# Tuning a nanobody against an RRM domain

The target is an RRM domain-containing protein from Laurasiatheria.

Target sequence: RPPDLPLEKPVPDYLPNYILFLNNLPEETNKMMLSMLFNQFPGFKEVHLVPGRHDIAFVEFENDGQARAARDALQGFKITPSHAMKITYAKK

Starting nanobody, numbered sequentially along the chain: QVQLQESGGGLVQAGGSLRLSCAVSGSVFRILRRDWYRQAPGKQRELVASLNMLGFTNYADSVKGRFTITRDNAKNTVYLQMNSLKPEDTAVYYCHAEILRSAGSAGPYDYWGQGTQVTVSS

Computed backbone of the complex, before any changes:
Amino acid sequence: RPPDLPLEKPVPDYLPNYILFLNNLPEETNKMMLSMLFNQFPGFKEVHLVPGRHDIAFVEFENDGQARAARDALQGFKITPSHAMKITYAKK
Amino acid sequence: QVQLQESGGGLVQAGGSLRLSCAVSGSVFRILRRDWYRQAPGKQRELVASLNMLGFTNYADSVKGRFTITRDNAKNTVYLQMNSLKPEDTAVYYCHAEILRSAGSAGPYDYWGQGTQVTVSS
Repeated sequence: RPPDLPLEKPVPDYLPNYILFLNNLPEETNKMMLSMLFNQFPGFKEVHLVPGRHDIAFVEFENDGQARAARDALQGFKITPSHAMKITYAKK
Repeated sequence: QVQLQESGGGLVQAGGSLRLSCAVSGSVFRILRRDWYRQAPGKQRELVASLNMLGFTNYADSVKGRFTITRDNAKNTVYLQMNSLKPEDTAVYYCHAEILRSAGSAGPYDYWGQGTQVTVSS
């Protein structure tokens, strides 16, 4: 049962567990703000904004346990008083 | 383990100023948000000012332009500068913070100070 695998980086088959989906983001939100929030957590890799959608973003971690810790810690964080950030796992 | 201690309350004449301080001590990994609340006799506790870790502030309409929340991260201290005080500002003022005690915790915990009395006489 031998795939001939290149051994550098795994090809991801399962995206949703280590990528967070952020929702309900205010218009003021930018990549630097989200990076400041999430880079304080172990395993933070990168923020991905969605062109044309200010209200959502994705945040990538090294693994799902690190993503879970950040999700739990920042759930409902209010970037502005009118918007509590909603965080779920990204789908595959 | 984590403790919040207010200071700077007291009696002041209308039109005067006070600065409240809240020192956070104990095992703190990150402070996500720092707030001042107040509760006057017969009223619900209300948010007065809030400062999150990104530096965004929020103020109750009744205090905008008169009160300013600031922080000193080196001292883990938050301040409330209260200017142009009015008798209706009379209340017990409470420090509140959302704090992560360690990396990887299940979520932040809320901590409250004991309160400090501010009395504004006419």

Every structure and effect described here is a prediction, and none draws on binding measurements.

## 1. A103P

Problem: Binder A103, in CDR3, rests against P42 in a target loop. What does the mutation A103P do?

Solution: Predicted binding is unchanged, and the parent sequence stays. The proline only grazes target F41 and P42. The loop seems to accept the rigid ring without gaining a closer fit.

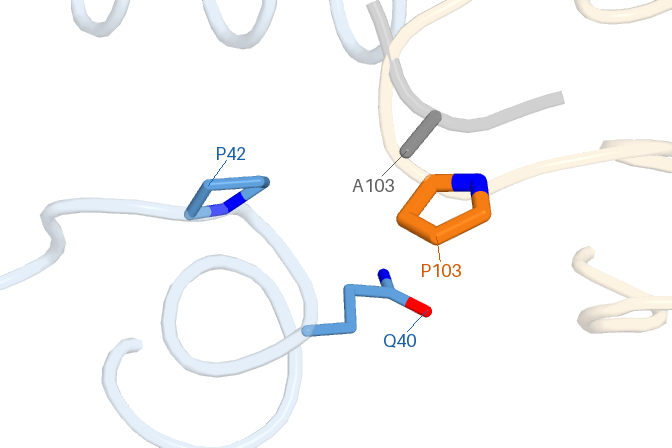
A103P near target Q40 and P42, with the old side chain in gray, the new one in orange and target residues in blue. In every panel, a dashed line is a polar contact in that particular model; the text counts only contacts that most of the models share.

## 2. N52T

Problem: In CDR2, binder N52 lies against target F77 and hydrogen bonds to the backbone of K78 and I79. How does threonine fare here?

Solution: The candidate ranks worse and is dropped. It has no reliable modelled pose. Threonine is polar too, but its shorter, branched side chain probably cannot reach the backbone groups that the asparagine amide does.

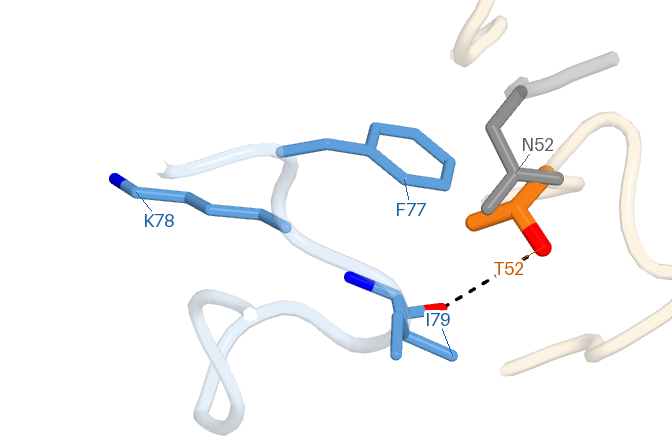
N52T beside target F77, K78 and I79.

## 3. L32P

Problem: Binder L32, in CDR1, lightly brushes target Q40, A73, L74 and F77. What follows from L32P?

Solution: Predicted binding is sharply reduced, so leucine stays. The candidate's placement is uncertain, and such faint original contacts hardly explain the loss. Leucine may fill space or support the shape of CDR1 in a way proline cannot.

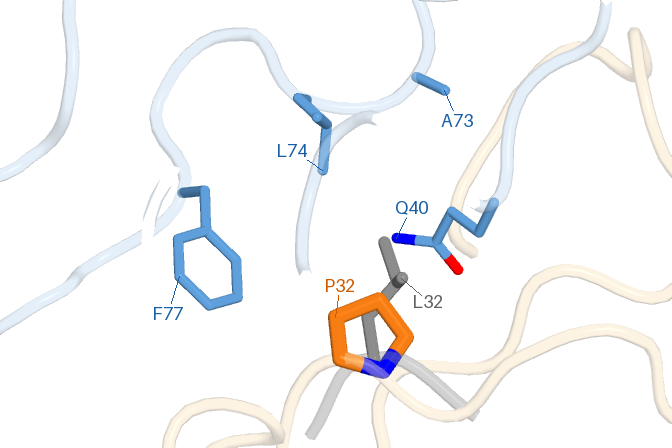
L32P with target Q40, A73, L74 and F77.

## 4. L54A

Problem: Binder L54, in CDR2, nestles among target M33, M36, L37, F77 and I79. What happens when it becomes alanine?

Solution: L54A is predicted to impair binding severely and is discarded. No dependable pose emerges. These target residues form a hydrophobic patch between a helix and a loop, and a methyl group is probably too small to cover it.

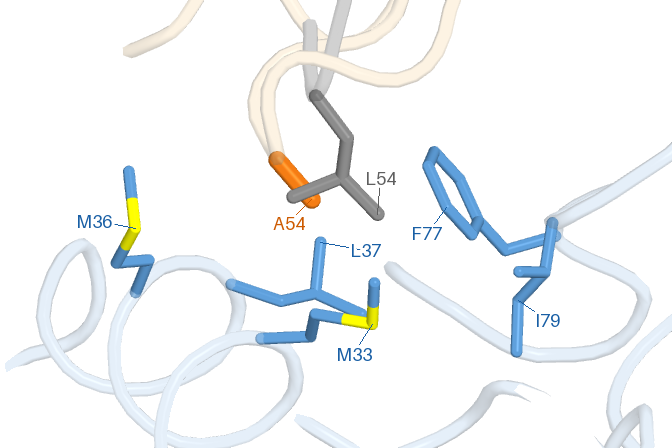
L54A amid target M33, M36, L37, F77 and I79.

## 5. L54I

Problem: The mutation L54I places an isomer of leucine at that same hydrophobic patch on the target. How does it compare?

Solution: The candidate ranks about level with the parent sequence, which is retained. Isoleucine keeps a clear contact only with target L37, yet fares much better than alanine. Nonpolar bulk may matter more here than the exact set of contacts.

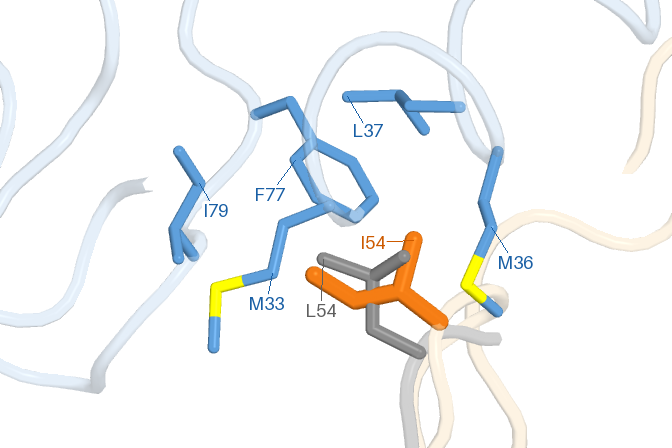
L54I amid target M33, M36, L37, F77 and I79.

## 6. L100K and G104S

Problem: In CDR3, binder L100 sits against target F41 and A73, while G104 has no consistent partner. What do L100K and G104S do together?

Solution: The pair ranks far worse, and neither mutation is kept. The model cannot place the candidate with confidence. Putting a charge against nonpolar F41 and A73 is a plausible cause, but the effect of G104S cannot be separated out.

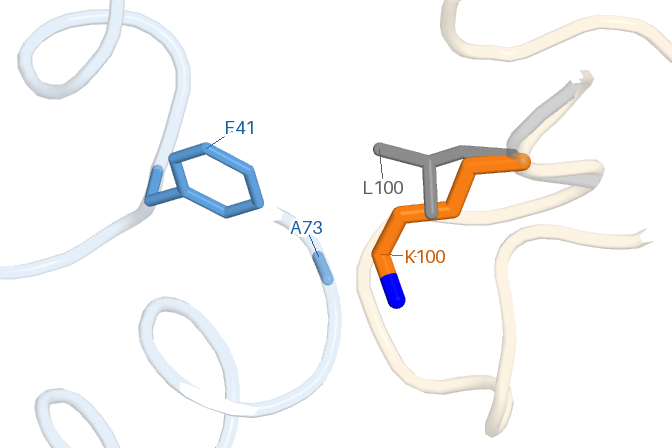
L100K, overlaid on the parent sequence's pose, with target F41 and A73.

## 7. R30I and R34M

Problem: In CDR1, binder R30 leans on target Q40 and hydrogen bonds to it, while R34 makes no lasting target contact. What comes of combining R30I and R34M?

Solution: Predicted binding is essentially unchanged, so the parent sequence stands. I30 trades the hydrogen bond for packing against Q40 and F41, and M34 finds no steady partner. Elsewhere, binder M53 loses target F77 and binder N58 loses target P81. Gains and losses may cancel.

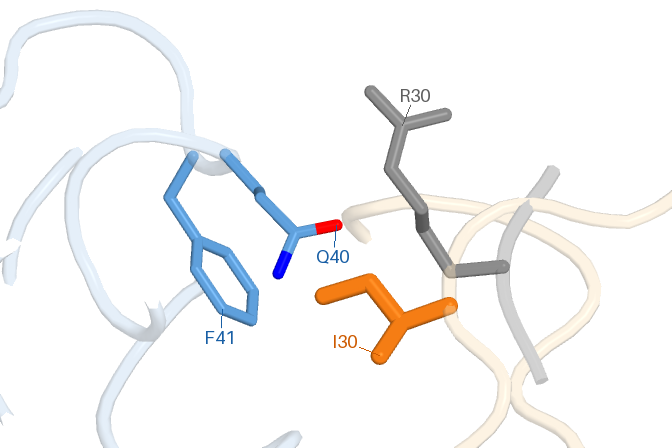
R30I next to target Q40 and F41.

## 8. G107T

Problem: Binder G107, in CDR3, just skims D72 and A73 on a target helix. What is the effect of G107T?

Solution: Predicted binding is reduced, and glycine remains. With no trustworthy pose, the reason is a guess: a branched side chain may crowd the helix or block a backbone shape that glycine adopts easily.

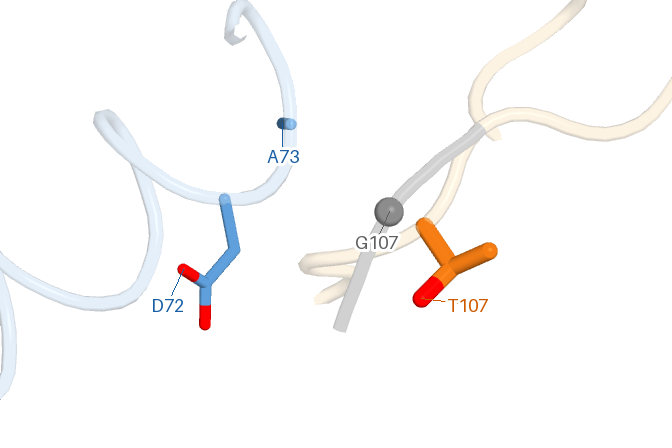
G107T by target D72 and A73.

## 9. A106S and P108E

Problem: In CDR3, binder A106 has no stable target contact and P108 rests on target A73. How does a candidate with A106S and P108E rank?

Solution: It ranks worse and is set aside, with its pose unresolved. Glutamate removes the proline's rigidity and may bring a negative charge near target D72. Either could hurt, although the serine may also contribute.

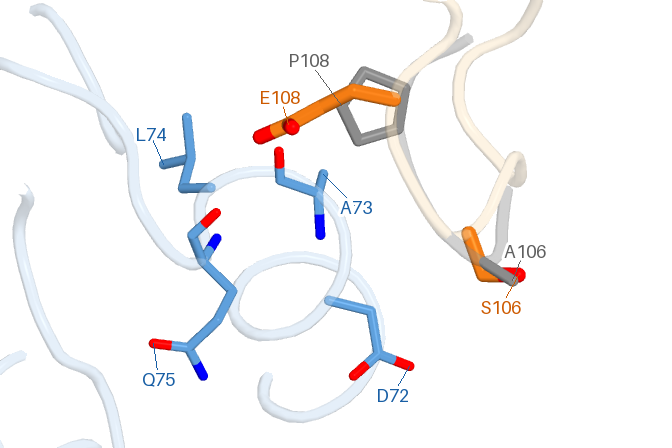
P108E and A106S alongside target D72, A73, L74 and Q75.

## 10. N52R

Problem: Binder N52 touches target F77 and hydrogen bonds to the K78 and I79 backbone. Arginine can also donate hydrogen bonds, so what does N52R do?

Solution: It is predicted to impair binding greatly and is not carried forward. No convincing pose is found. Threonine also fared poorly, which suggests that this site needs asparagine's particular length and geometry.

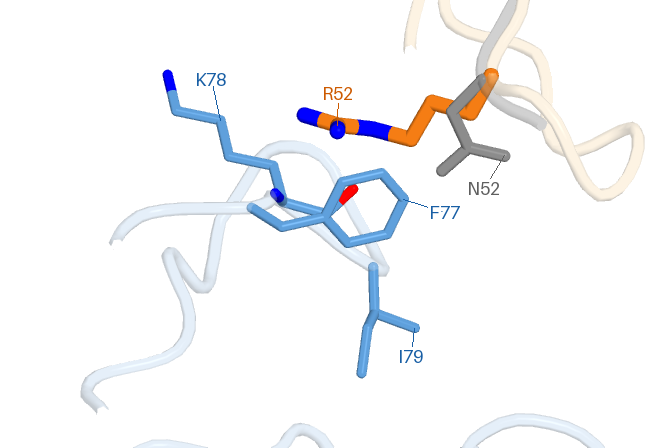
N52R, overlaid on the parent sequence's pose, with target F77, K78 and I79.

## 11. M53I

Problem: Binder M53, in CDR2, packs against target L37, Q40 and F77. What changes with M53I?

Solution: Predicted binding is improved, and this candidate becomes the parent sequence. I53 touches Q40 and F77 but no longer L37, so added contacts do not explain the gain. Isoleucine is stiffer than methionine and may lose less freedom on settling against the target.

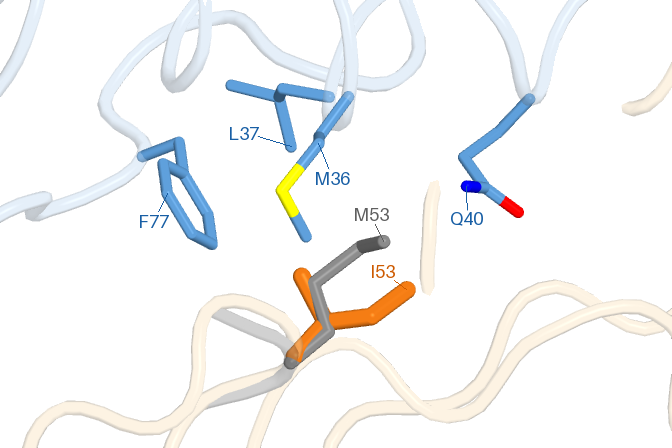
M53I with target M36, L37, Q40 and F77.

## 12. I53S

Problem: Binder I53 now lies against target Q40 and F77. How does the mutation I53S fare?

Solution: The candidate ranks far worse, so isoleucine stays. Its position on the target is uncertain. Both methionine and isoleucine offer a sizeable nonpolar surface to F77, which small, polar serine presumably cannot replace.

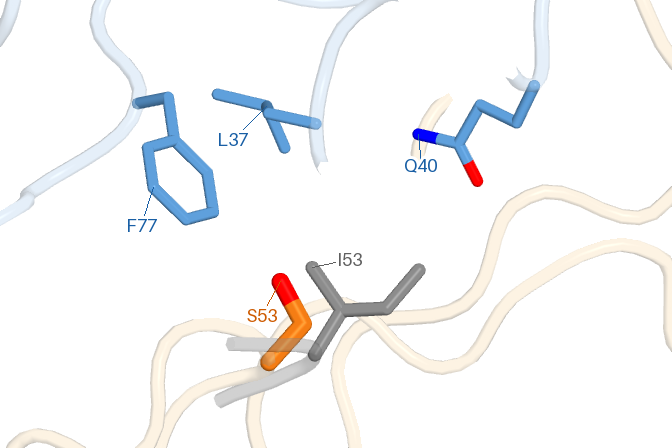
I53S near target L37, Q40 and F77.

## 13. L32V

Problem: In the current parent sequence, binder L32 packs against target L74. What happens with valine, which is one carbon smaller?

Solution: Predicted binding falls steeply, and L32V is rejected. The model gives no firm pose. Valine and proline both lack leucine's reach, so length may be what counts, whether for meeting L74 or for supporting CDR1.

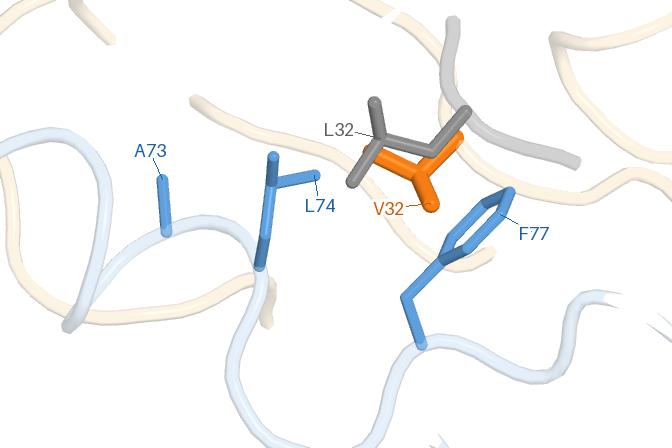
L32V facing target A73, L74 and F77.

## 14. R30I

Problem: Binder R30 still lies against target Q40 and hydrogen bonds to it. What does R30I do alone, with I53 in place?

Solution: R30I is predicted to improve binding and joins the parent sequence. I30 packs against Q40 and F41, and the interface shifts around it. Binder F29 gains target Q40, binder I53 swaps Q40 for L37, and binder F56 gains P26. Meanwhile, binder N52 loses its bond to the K78 backbone and binder L100 loses F41.

Nonpolar packing seems to suit this spot better than an arginine hydrogen bond. The neutral result in candidate 7 could reflect either R34M or the methionine then at position 53.

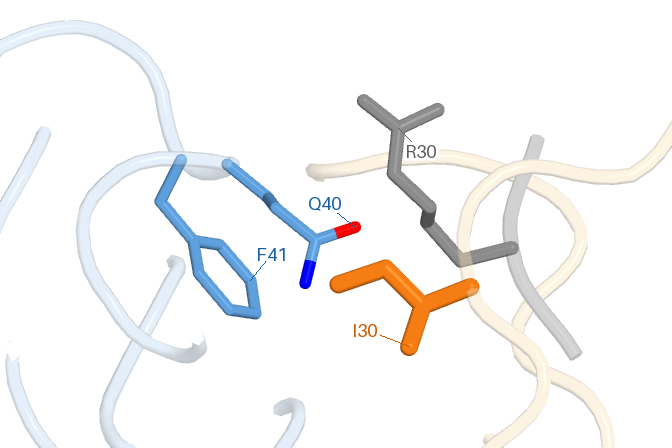
R30I against target Q40 and F41.

## 15. A103P and A106K

Problem: Binder A103 touches target P42, while binder A106 has no regular partner. What do A103P and A106K do as a pair?

Solution: The candidate ranks better, and both mutations are carried forward. P103 keeps the P42 contact, and K106 forms a salt bridge with target D72. That charge pairing is an appealing explanation, since A103P alone was neutral earlier. However, the parent sequence has since changed and A106K is not tested alone, so the credit stays with the pair.

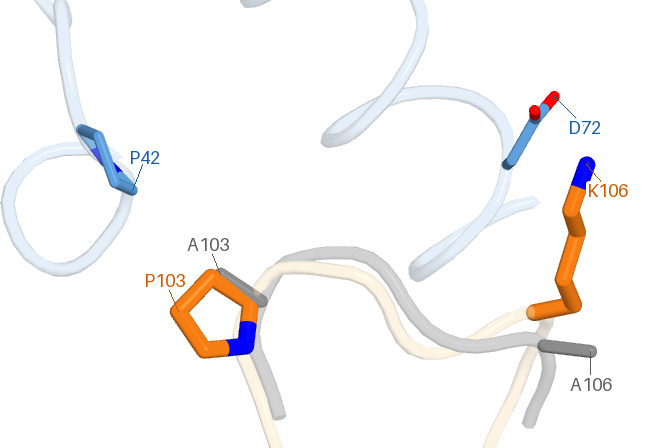
A103P and A106K with target P42 and D72.

## 16. N52R

Problem: Binder N52 now rests on target F77 and hydrogen bonds to the I79 backbone. How does N52R fare in this updated parent sequence?

Solution: Predicted binding is again greatly reduced, and asparagine stays. This time there is a pose to inspect: R52 hydrogen bonds to the backbone of target K78 and packs along K78, I79 and T80. However, binder L32 loses target L74 and binder L54 loses target F77. The long side chain seems to make its own contacts at the expense of the hydrophobic packing nearby.

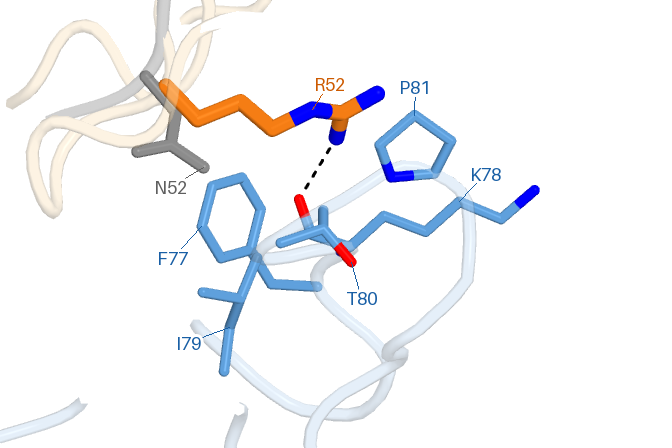
N52R with target F77, K78, I79, T80 and P81.

## 17. G104Y

Problem: Binder G104, in CDR3, has no persistent contact with the target. What is the effect of G104Y?

Solution: Predicted binding is improved, and the mutation is kept. Y104 packs against A69 on a target helix. Alanine's small side chain likely leaves room for the ring to cover surface that glycine could not reach.

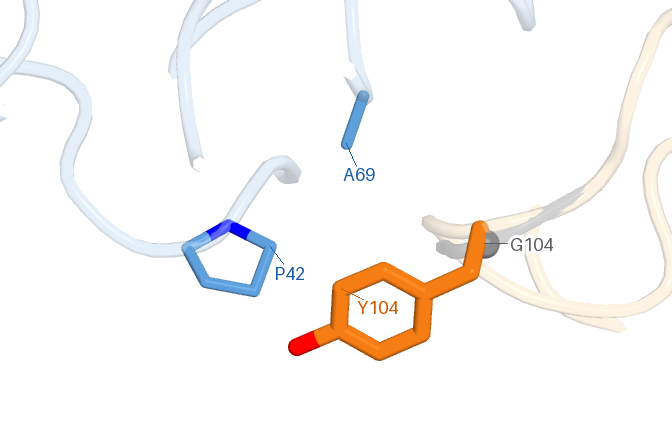
G104Y near target P42 and A69.

## What this target wants from a binder

The best design carries R30I, M53I, A103P, G104Y and A106K. It ranks far better than the starting nanobody, and its interface is predicted with confidence.

Final sequence: QVQLQESGGGLVQAGGSLRLSCAVSGSVFIILRRDWYRQAPGKQRELVASLNILGFTNYADSVKGRFTITRDNAKNTVYLQMNSLKPEDTAVYYCHAEILRSPYSKGPYDYWGQGTQVTVSS

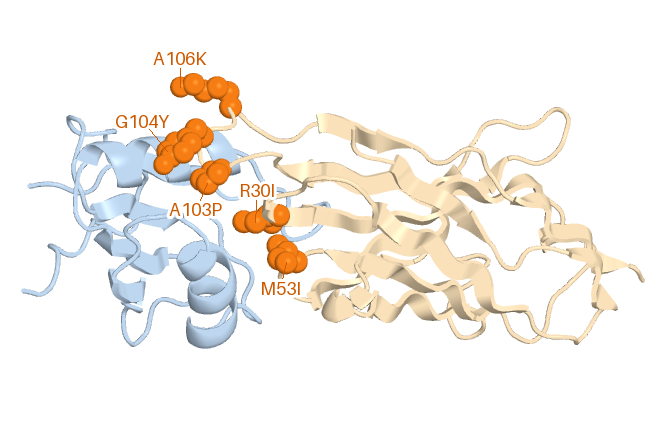
The whole final complex, with the target in pale blue, the binder in pale orange and side chains that differ from the start as orange spheres.

The predictions favor a hydrophobic center built around target M33, L37, L74, F77 and I79. Binder position 32 does best with leucine, 53 with isoleucine, and 54 with leucine or isoleucine. Beside them, binder F56 covers target P26, E28, M33, I79 and T80, though it was never varied. Binder N52 supplies a compact amide that bonds to the target's I79 backbone.

Around target Q40, F41 and P42, the favored design presents nonpolar side chains from binder F29, I30 and P103. Along the target helix bearing A69, D72 and A73, it offers an aromatic ring at 104, a positive charge at 106 and a leucine at 100. It also keeps glycine at 107, whose backbone hydrogen bonds to that of D72.

The predictions argue against shrinking binder positions 32, 53 or 54, replacing N52 with threonine or arginine, and putting threonine at 107. Lysine at 100 and glutamate at 108 are also suspect, although each was tried only alongside another mutation.